Mutating a nanobody against a putative anti-sigma-factor antagonist

The target, a putative anti-sigma-factor antagonist from Mycobacteriaceae: MCRQLATVVTVDGVIDEINLDRLTALALRFVIPEKPYILDLSHVESFATHAVSLLSAIDERCYHRDVEWALIAGEPVRRALQNCTMTFPLADSVPDAMHEFAERLEERRRLLPLLTKKTA

The starting binder, a nanobody: QVKLEESGGGLVQAGGSLRLSCAASERIPGVLLDAWFRQAPGAEREFVAVILWGSSDTYYADSVKGRFTISRDNAKVTVYLQMNNLKREDTAVYFCAVASLGRTSNRGYVKFYWGQGTQVTVSS

This is the structural model for those sequences.
């Protein structure tokens, strides 16, 4: 219902060792139970390889709080992920992420009666 | 690759309690829900309980409402079934299941993962 809106956190510019801890702390504060989360890094111009720890922290917080999330990555972020063994829930855009969240909600609604169905 | 392992079954007297656990060997991407089913000797597998991902809403078969509770501990990648006030008709092999939404190219599909089952036997 009204709680189906997603929280969108957008970061522009550079993510590096100077700002990584502060950005991570801020981004984590917006992971709200029962609300999908989108981390939009599509306008990040520079992303250090060790900054993948931001993504790991979001992923862990979202999993712990039962929050679905999506990552909108630009080229610098995609390059950093090439050698990463972890996988993250990538989406092409905020609207696409919102559609995926809606699809999961619809699938849950469709599956529930099938699980509990009894034959007449 | 992903394995679900049930534990916590056993022999218990009527009126007693057991807690079943279902641990996944790793996180499953795209989880929609976790569920417990059971199968008594000579019967078809039947639904027991379900917990939805995201909302944590729960639903139960009428036969277990008020006695069983499903829950999830995401830090441990484990789903539980707390069974109280057990009756002889609860005797069965209990299976955990996970439904996930996977994608191949442009297609979404629902995939089910099943555990091997754990025996629960309720004696007089």
């Amino acid at each position: 219902m009204c709680r189906q809106l997603a929280t969108v956190v957008t970061v522009d510019g550079v993510i590096d060792e100077i700002n990584l801890d502060r950005l991570t702390a801020l981004a984590l504060r917006f992971v709200i139970p029962e609300k999908p989360y989108i981390l939009d890094l599509s306008h990040v111009e520079s992303f250090a390889t060790h900054a993948v720890s931001l993504l790991s922290a979001i992923d862990e917080r979202c999993y712990h709080r039962d929050v679905e999330w999506a990552l909108i990555a630009g080229e610098p972020v995609r390059r950093a992920l090439q050698n990463c063994t972890m996988t993250f829930p990538l989406a092409d855009s905020v609207p696409d992420a919102m559609h995926e969240f809606a699809e999961r909600l619809e699938e849950r609604r469709r599956l529930l009666p099938l699980l509990t169905k009894k034959t007449a | 690759q992903v394995k679900l392992e049930e534990s916590g079954g056993g022999l218990v007297q009527a009126g007693g309690s057991l807690r079943l656990s279902c641990a996944a060997s790793e996180r499953i991407p795209g989880v929609l829900l976790d569920a417990w089913f059971r199968q008594a000797p000579g019967a078809e597998r039947e639904f027991v309980a379900v917990i939805l991902w995201g909302s944590s809403d729960t639903y139960y078969a009428d036969s277990v409402k008020g006695r069983f509770t499903i829950s999830r501990d995401n830090a441990k990648v484990t789903v539980y079934l707390q069974m109280n006030n057990l009756k002889r008709e609860d005797t069965a092999v209990y299976f955990c299941a996970v439904a996930s939404l996977g994608r191949t190219s442009n297609r979404g599909y629902v995939k089910f993962y099943w555990g091997q089952g754990t025996q629960v036997t309720v004696s007089s």

The site comprised two helical stretches of the target, Asp59 to His64 and Glu103 to Thr116, and nearby loop residues such as Asp66. It was largely charged, with a hydrophobic patch at Leu111, Leu112 and Leu115. Numbering is sequential along each chain and follows no antibody scheme. All structures and outcomes were computed, and none was tested by experiment. Each variant was made from and compared with the best design so far, called the template.

1. G30F and L101K changed the starting binder's Gly30 in CDR1, which had no steady contact, and Leu101 in CDR3, which lay against target Arg104 and Glu107. Binding was expected to be stronger, and this variant became the template. Phe30 rested on target Pro89 and Arg104, while Lys101 kept only Glu107. The ring probably supplied packing surface that glycine lacked.

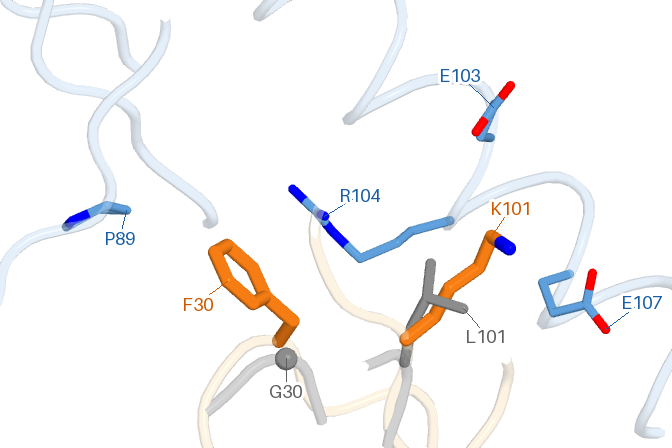
L101K and G30F, with old side chains gray, new ones orange, and target Pro89, Glu103, Arg104 and Glu107 blue. Only one of the repeated predictions is pictured each time, with dashes for its possible hydrogen bonds; the discussion ignores those that don't recur across predictions.

2. F30N and K101L replaced the ring on target Pro89 and Arg104 and the lysine beside Glu107. The pair produced weaker predicted binding. Asn30 hydrogen-bonded to target Arg104 but left Pro89, and Leu101 met Glu103 and Arg104. A hydrogen bond seemed a poor substitute for aromatic packing.

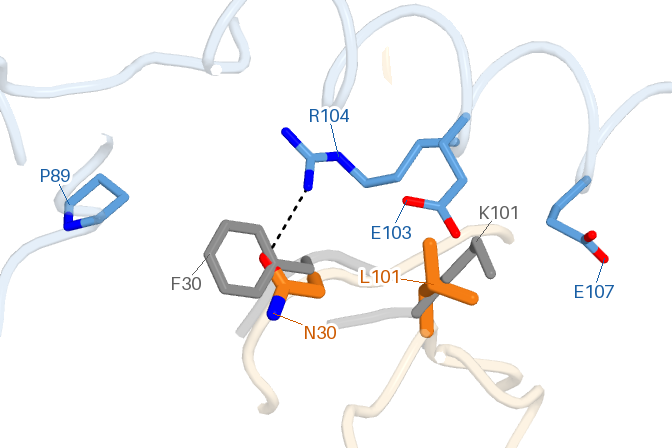
K101L and F30N beside target Pro89, Glu103, Arg104 and Glu107.

3. F30W enlarged that same ring, and G54R replaced a CDR2 glycine that grazed target Glu34 and Asp66. Their computed effect was to weaken binding greatly. Trp30 kept the ring's partners and Arg54 formed a salt bridge with target Glu68, but the binder shifted, losing hydrogen bonds to target Arg108 and Asp66. Either larger side chain might have displaced it.

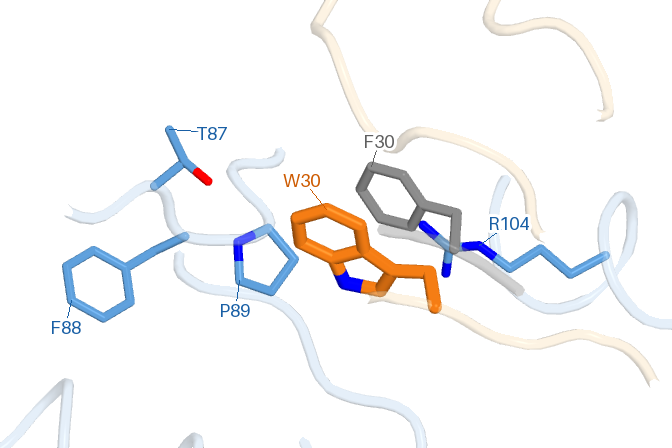
F30W beside target Thr87, Phe88, Pro89 and Arg104.

4. R27F, L32D, G54R and S56H came together. Binder Arg27 had engaged target Asp59 and Tyr63, Leu32 had lain along target Arg104, Glu107 and Arg108, and Gly54 and Ser56 had bordered target Asp66. Engagement was predicted to be severely impaired. No reliable binding arrangement emerged, so contacts could not explain the loss.

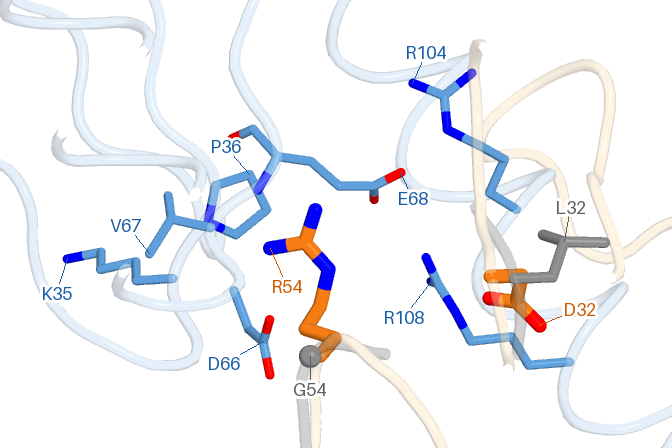
L32D and G54R laid onto the template's pose, near target Asp66, Glu68, Arg104 and Arg108.

5. L33M altered a CDR1 leucine touching target Leu111 and Leu115, and S105E a CDR3 serine with no regular partner. With both introduced, modelled binding held steady. Met33 retained both target leucines and reached Arg108, while Glu105 stayed free. The patch apparently accepted another hydrophobic side chain.

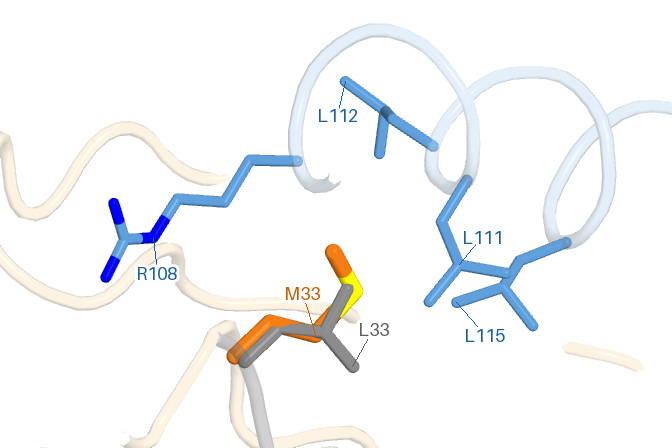
L33M beside target Arg108, Leu111, Leu112 and Leu115.

6. L32D and T104Q replaced the leucine along target Arg104, Glu107 and Arg108 and a CDR3 threonine against target His99 and Glu100. Set against the template, this variant was a weaker predicted binder. Asp32 formed a salt bridge with target Arg108 and Gln104 brushed target Thr87, but the binder moved and its Phe30 lost both partners. Lost packing plausibly outweighed the new charge pair.

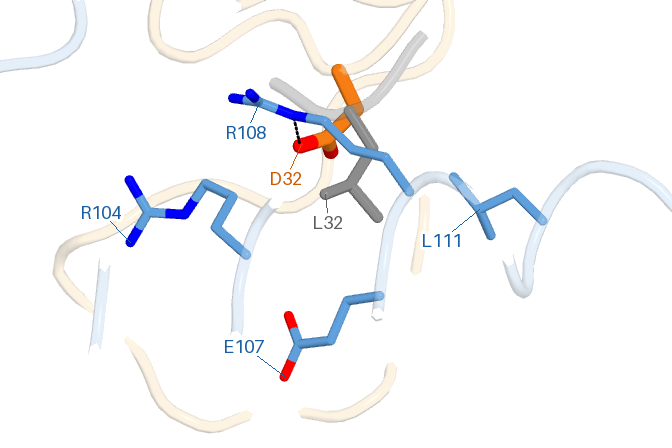
L32D beside target Arg104, Glu107, Arg108 and Leu111.

7. K101L alone reverted the lysine that touched target Glu107. Binding was expected to be on par with the template's, and Lys101 stayed. Leu101 contacted target Glu103, Arg104 and Glu107. Because either residue served, the gain in variant 1 could be traced to G30F.

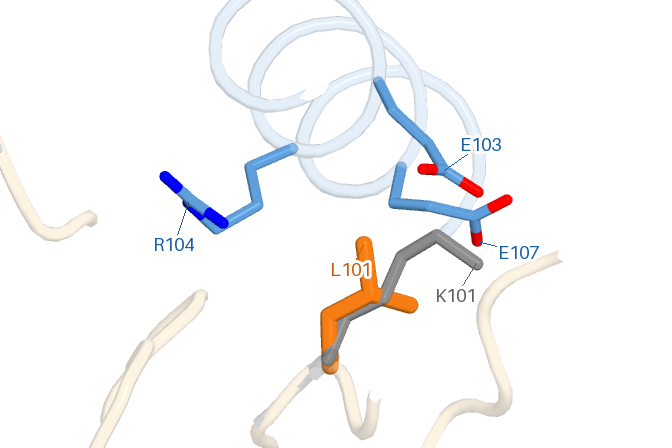
K101L beside target Glu103, Arg104 and Glu107.

8. L33F put a ring in place of the leucine against target Leu111 and Leu115. It produced essentially unaltered predicted binding and was not adopted. Phe33 kept both partners, again suggesting tolerance of different hydrophobic shapes. New salt bridges from binder Arg27 and Arg103 brought no evident benefit.

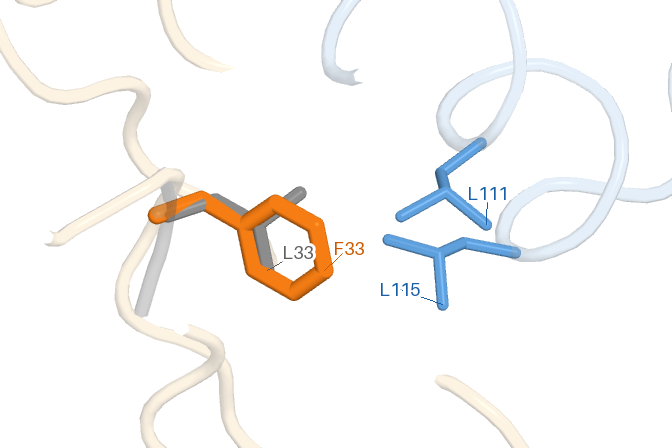
L33F beside target Leu111 and Leu115.

9. L32D, now alone, removed the leucine lying along target Arg104, Glu107 and Arg108. Its computed effect was to weaken binding. Asp32 formed salt bridges with both arginines, yet binder Phe30 came away from target Pro89 and Arg104. Arginine has a hydrocarbon stem as well as a charged tip, and covering those stems probably mattered more here.

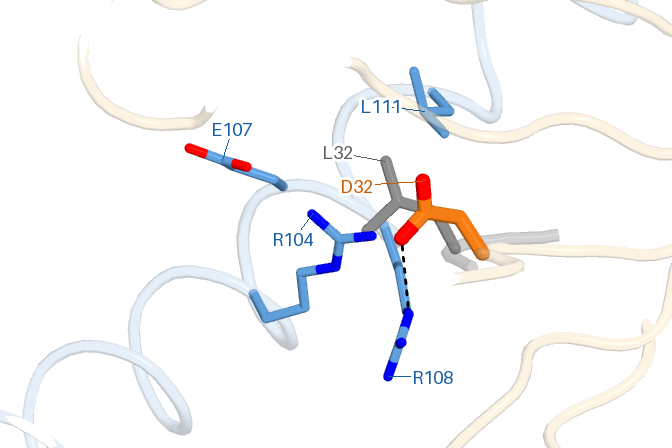
L32D among target Arg104, Glu107, Arg108 and Leu111.

10. G54D, S55D, S56V and S105V were combined. Binder Gly54 and Ser55 had skimmed target Glu34, Ser56 had hydrogen-bonded to target Asp66, and Ser105 had been free. Engagement was predicted to be badly impaired, and the binder could not be placed with confidence. The added acids may have been repelled by the target's acidic loops, though no mutation was isolated.

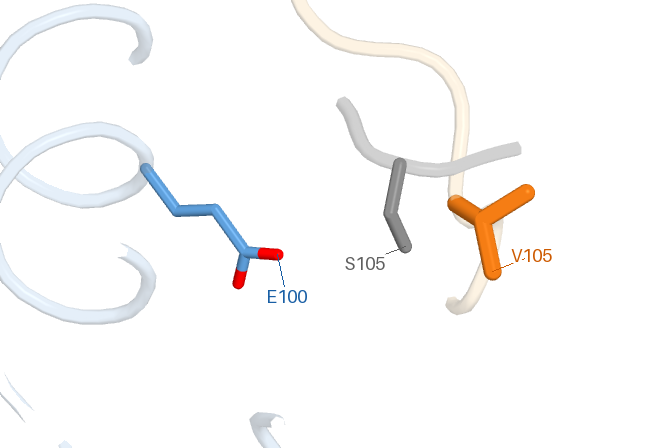
S105V laid onto the template's pose, near target Glu100.

11. V31D changed a CDR1 valine linked to target Arg108 by a backbone hydrogen bond. Introducing it gave looser modelled binding. That bond survived, and only binder Thr104's contact with target Glu100 disappeared. Since neutral variants had also lost this contact, the decline remained unexplained.

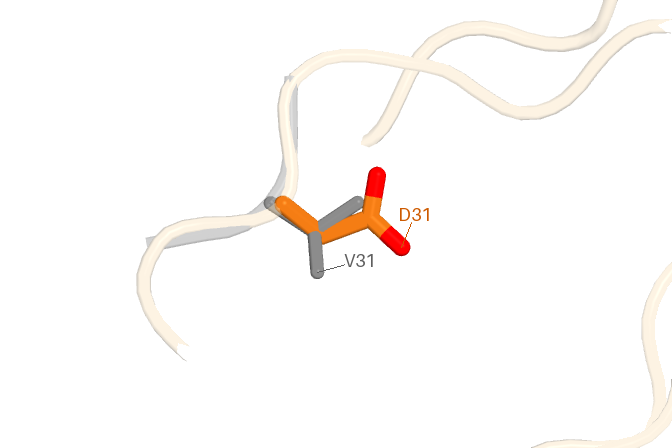
V31D, with no target residue close enough to draw.

12. W53F shrank a CDR2 ring that rested on target Tyr63 and Asp66. The variant was predicted to be a roughly equivalent binder, and the template stood. Phe53 left target Tyr63 but lay against Asp66, Val67, Glu68 and Arg108, so the smaller ring apparently found comparable packing.

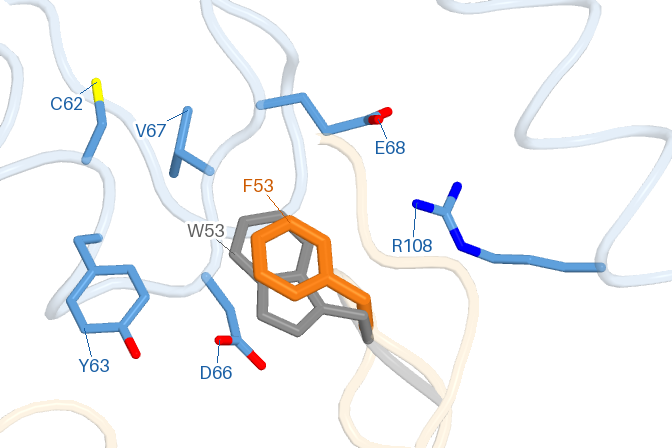
W53F beside target Tyr63, Asp66, Val67, Glu68 and Arg108.

13. F30Q exchanged the ring on target Pro89 and Arg104 for an amide. Binding was expected to be weaker than the template's. Gln30 hydrogen-bonded to target Arg104, but binder Val31 and Leu32 lost their backbone bonds to target Arg108. As with asparagine, a polar contact seemed unable to replace the ring.

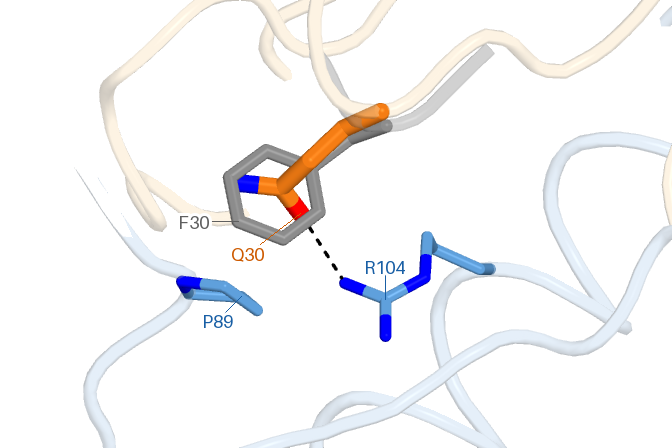
F30Q beside target Pro89 and Arg104.

14. L32Q placed an uncharged polar residue where leucine had met target Arg104, Glu107 and Arg108. It produced weaker predicted binding. Gln32 settled against target Arg108 and Leu111, and binder Phe30 lost its packing, as it had with Asp32. Leu32 thus probably helped seat the neighbouring ring.

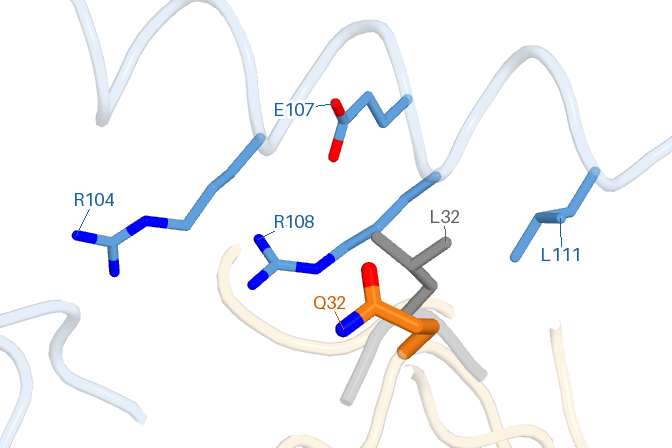
L32Q beside target Arg104, Glu107, Arg108 and Leu111.

15. W53F, S56G, T104S and S105N altered the ring on target Tyr63 and Asp66, the serine bonded to Asp66, the threonine against His99 and Glu100, and a free serine. Their computed effect was to weaken binding. Phe53 packed as in variant 12, Gly56 lost the hydrogen bond, and Ser104 and Asn105 made no lasting contact. W53F alone had been neutral, so the losses at binder positions 56 and 104 were plausible causes.

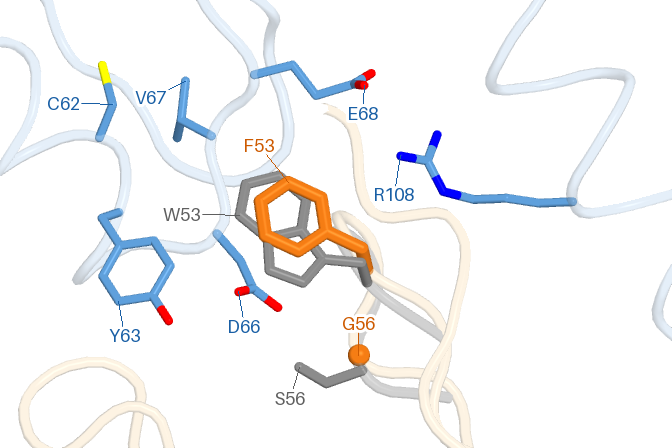
W53F and S56G beside target Tyr63, Asp66, Val67, Glu68 and Arg108.

16. L33F, K101L, G108P and F112W came together. Binder Leu33 and Phe112 had touched the target's leucine patch, Lys101 had met target Glu107, and Gly108 had lacked a steady partner. Engagement was predicted to be enhanced, and this variant became the template. Phe33 held the patch and Leu101 spanned target Glu103, Arg104 and Glu107, while Pro108 and Trp112 only grazed the target. Binder Arg27 and Arg103 gained salt bridges to target Glu60 and Glu103, respectively. Proline may have stiffened CDR3, but no single mutation could be credited.

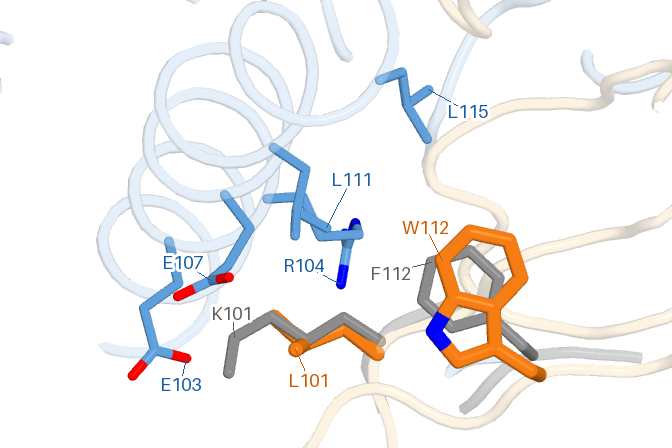
K101L and F112W beside target Glu103, Arg104, Glu107, Leu111 and Leu115.

17. S56R replaced the CDR2 serine hydrogen-bonded to target Asp66. Introducing it gave tighter modelled binding, and it was carried forward. Arg56 lay against that aspartate and formed a salt bridge with it. The charge pair apparently outweighed the loss of binder Trp53's backbone bond to target Arg108.

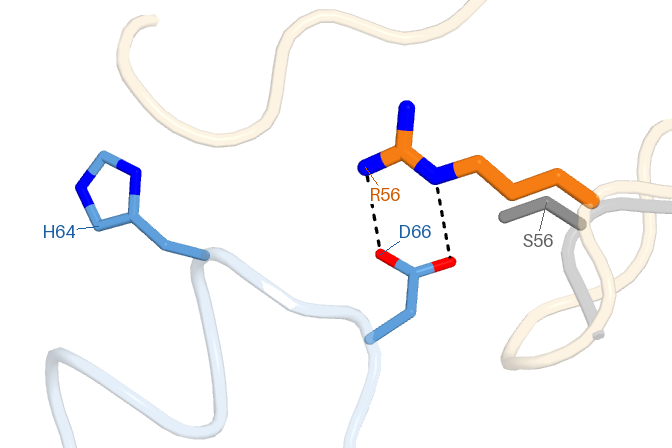
S56R beside target His64 and Asp66.

18. L52F and L101R changed a CDR2 leucine that scarcely reached target Asp66 and the CDR3 leucine across target Glu103, Arg104 and Glu107. Set against the template, the variant was a far weaker predicted binder. Phe52 met target Arg108 and Leu112. Arg101 paired with target Glu100 and Glu107 but approached the like-charged Arg104, and binder Arg103 lost its salt bridge. Repulsion, crowding by the new ring, or both might have been responsible.

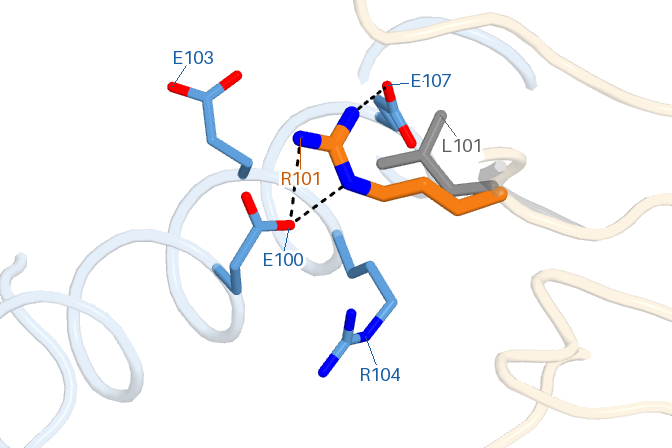
L101R beside target Glu100, Glu103, Arg104 and Glu107.

The best design was variant 17, carrying G30F, L33F, S56R, G108P and F112W. Its interface was modelled confidently, and it was predicted to bind far better than the starting nanobody.

Its sequence: QVKLEESGGGLVQAGGSLRLSCAASERIPFVLFDAWFRQAPGAEREFVAVILWGSRDTYYADSVKGRFTISRDNAKVTVYLQMNNLKREDTAVYFCAVASLGRTSNRPYVKWYWGQGTQVTVSS

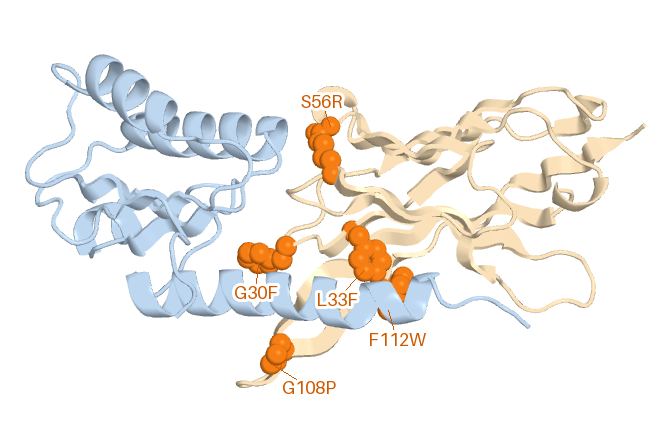
The final complex, with the target pale blue, the binder pale orange, and side chains that differ from the start as orange spheres.

The predictions favored a binder with hydrophobic packing from CDR1: Phe30 on target Pro89 and Arg104, and Leu32 along target Arg104 to Arg108. Leucine, methionine or phenylalanine at binder position 33 suited the leucine patch, which binder Phe47, Val50 and Tyr59 also covered. Around target Asp66, they favored arginine at binder position 56 and accepted tryptophan or phenylalanine at 53, while binder Arg27 and Arg72 supplied further salt bridges to the target's acids. In CDR3, leucine or lysine served at 101, and Pro108 and Trp112 were supported only as part of a combination. The predictions disfavored polar replacements at binder positions 30 and 32, even when these made new bonds, and aspartate at 31. Charged residues at 54, and Arg101 together with Phe52, accompanied large predicted losses, although none of these was tried alone.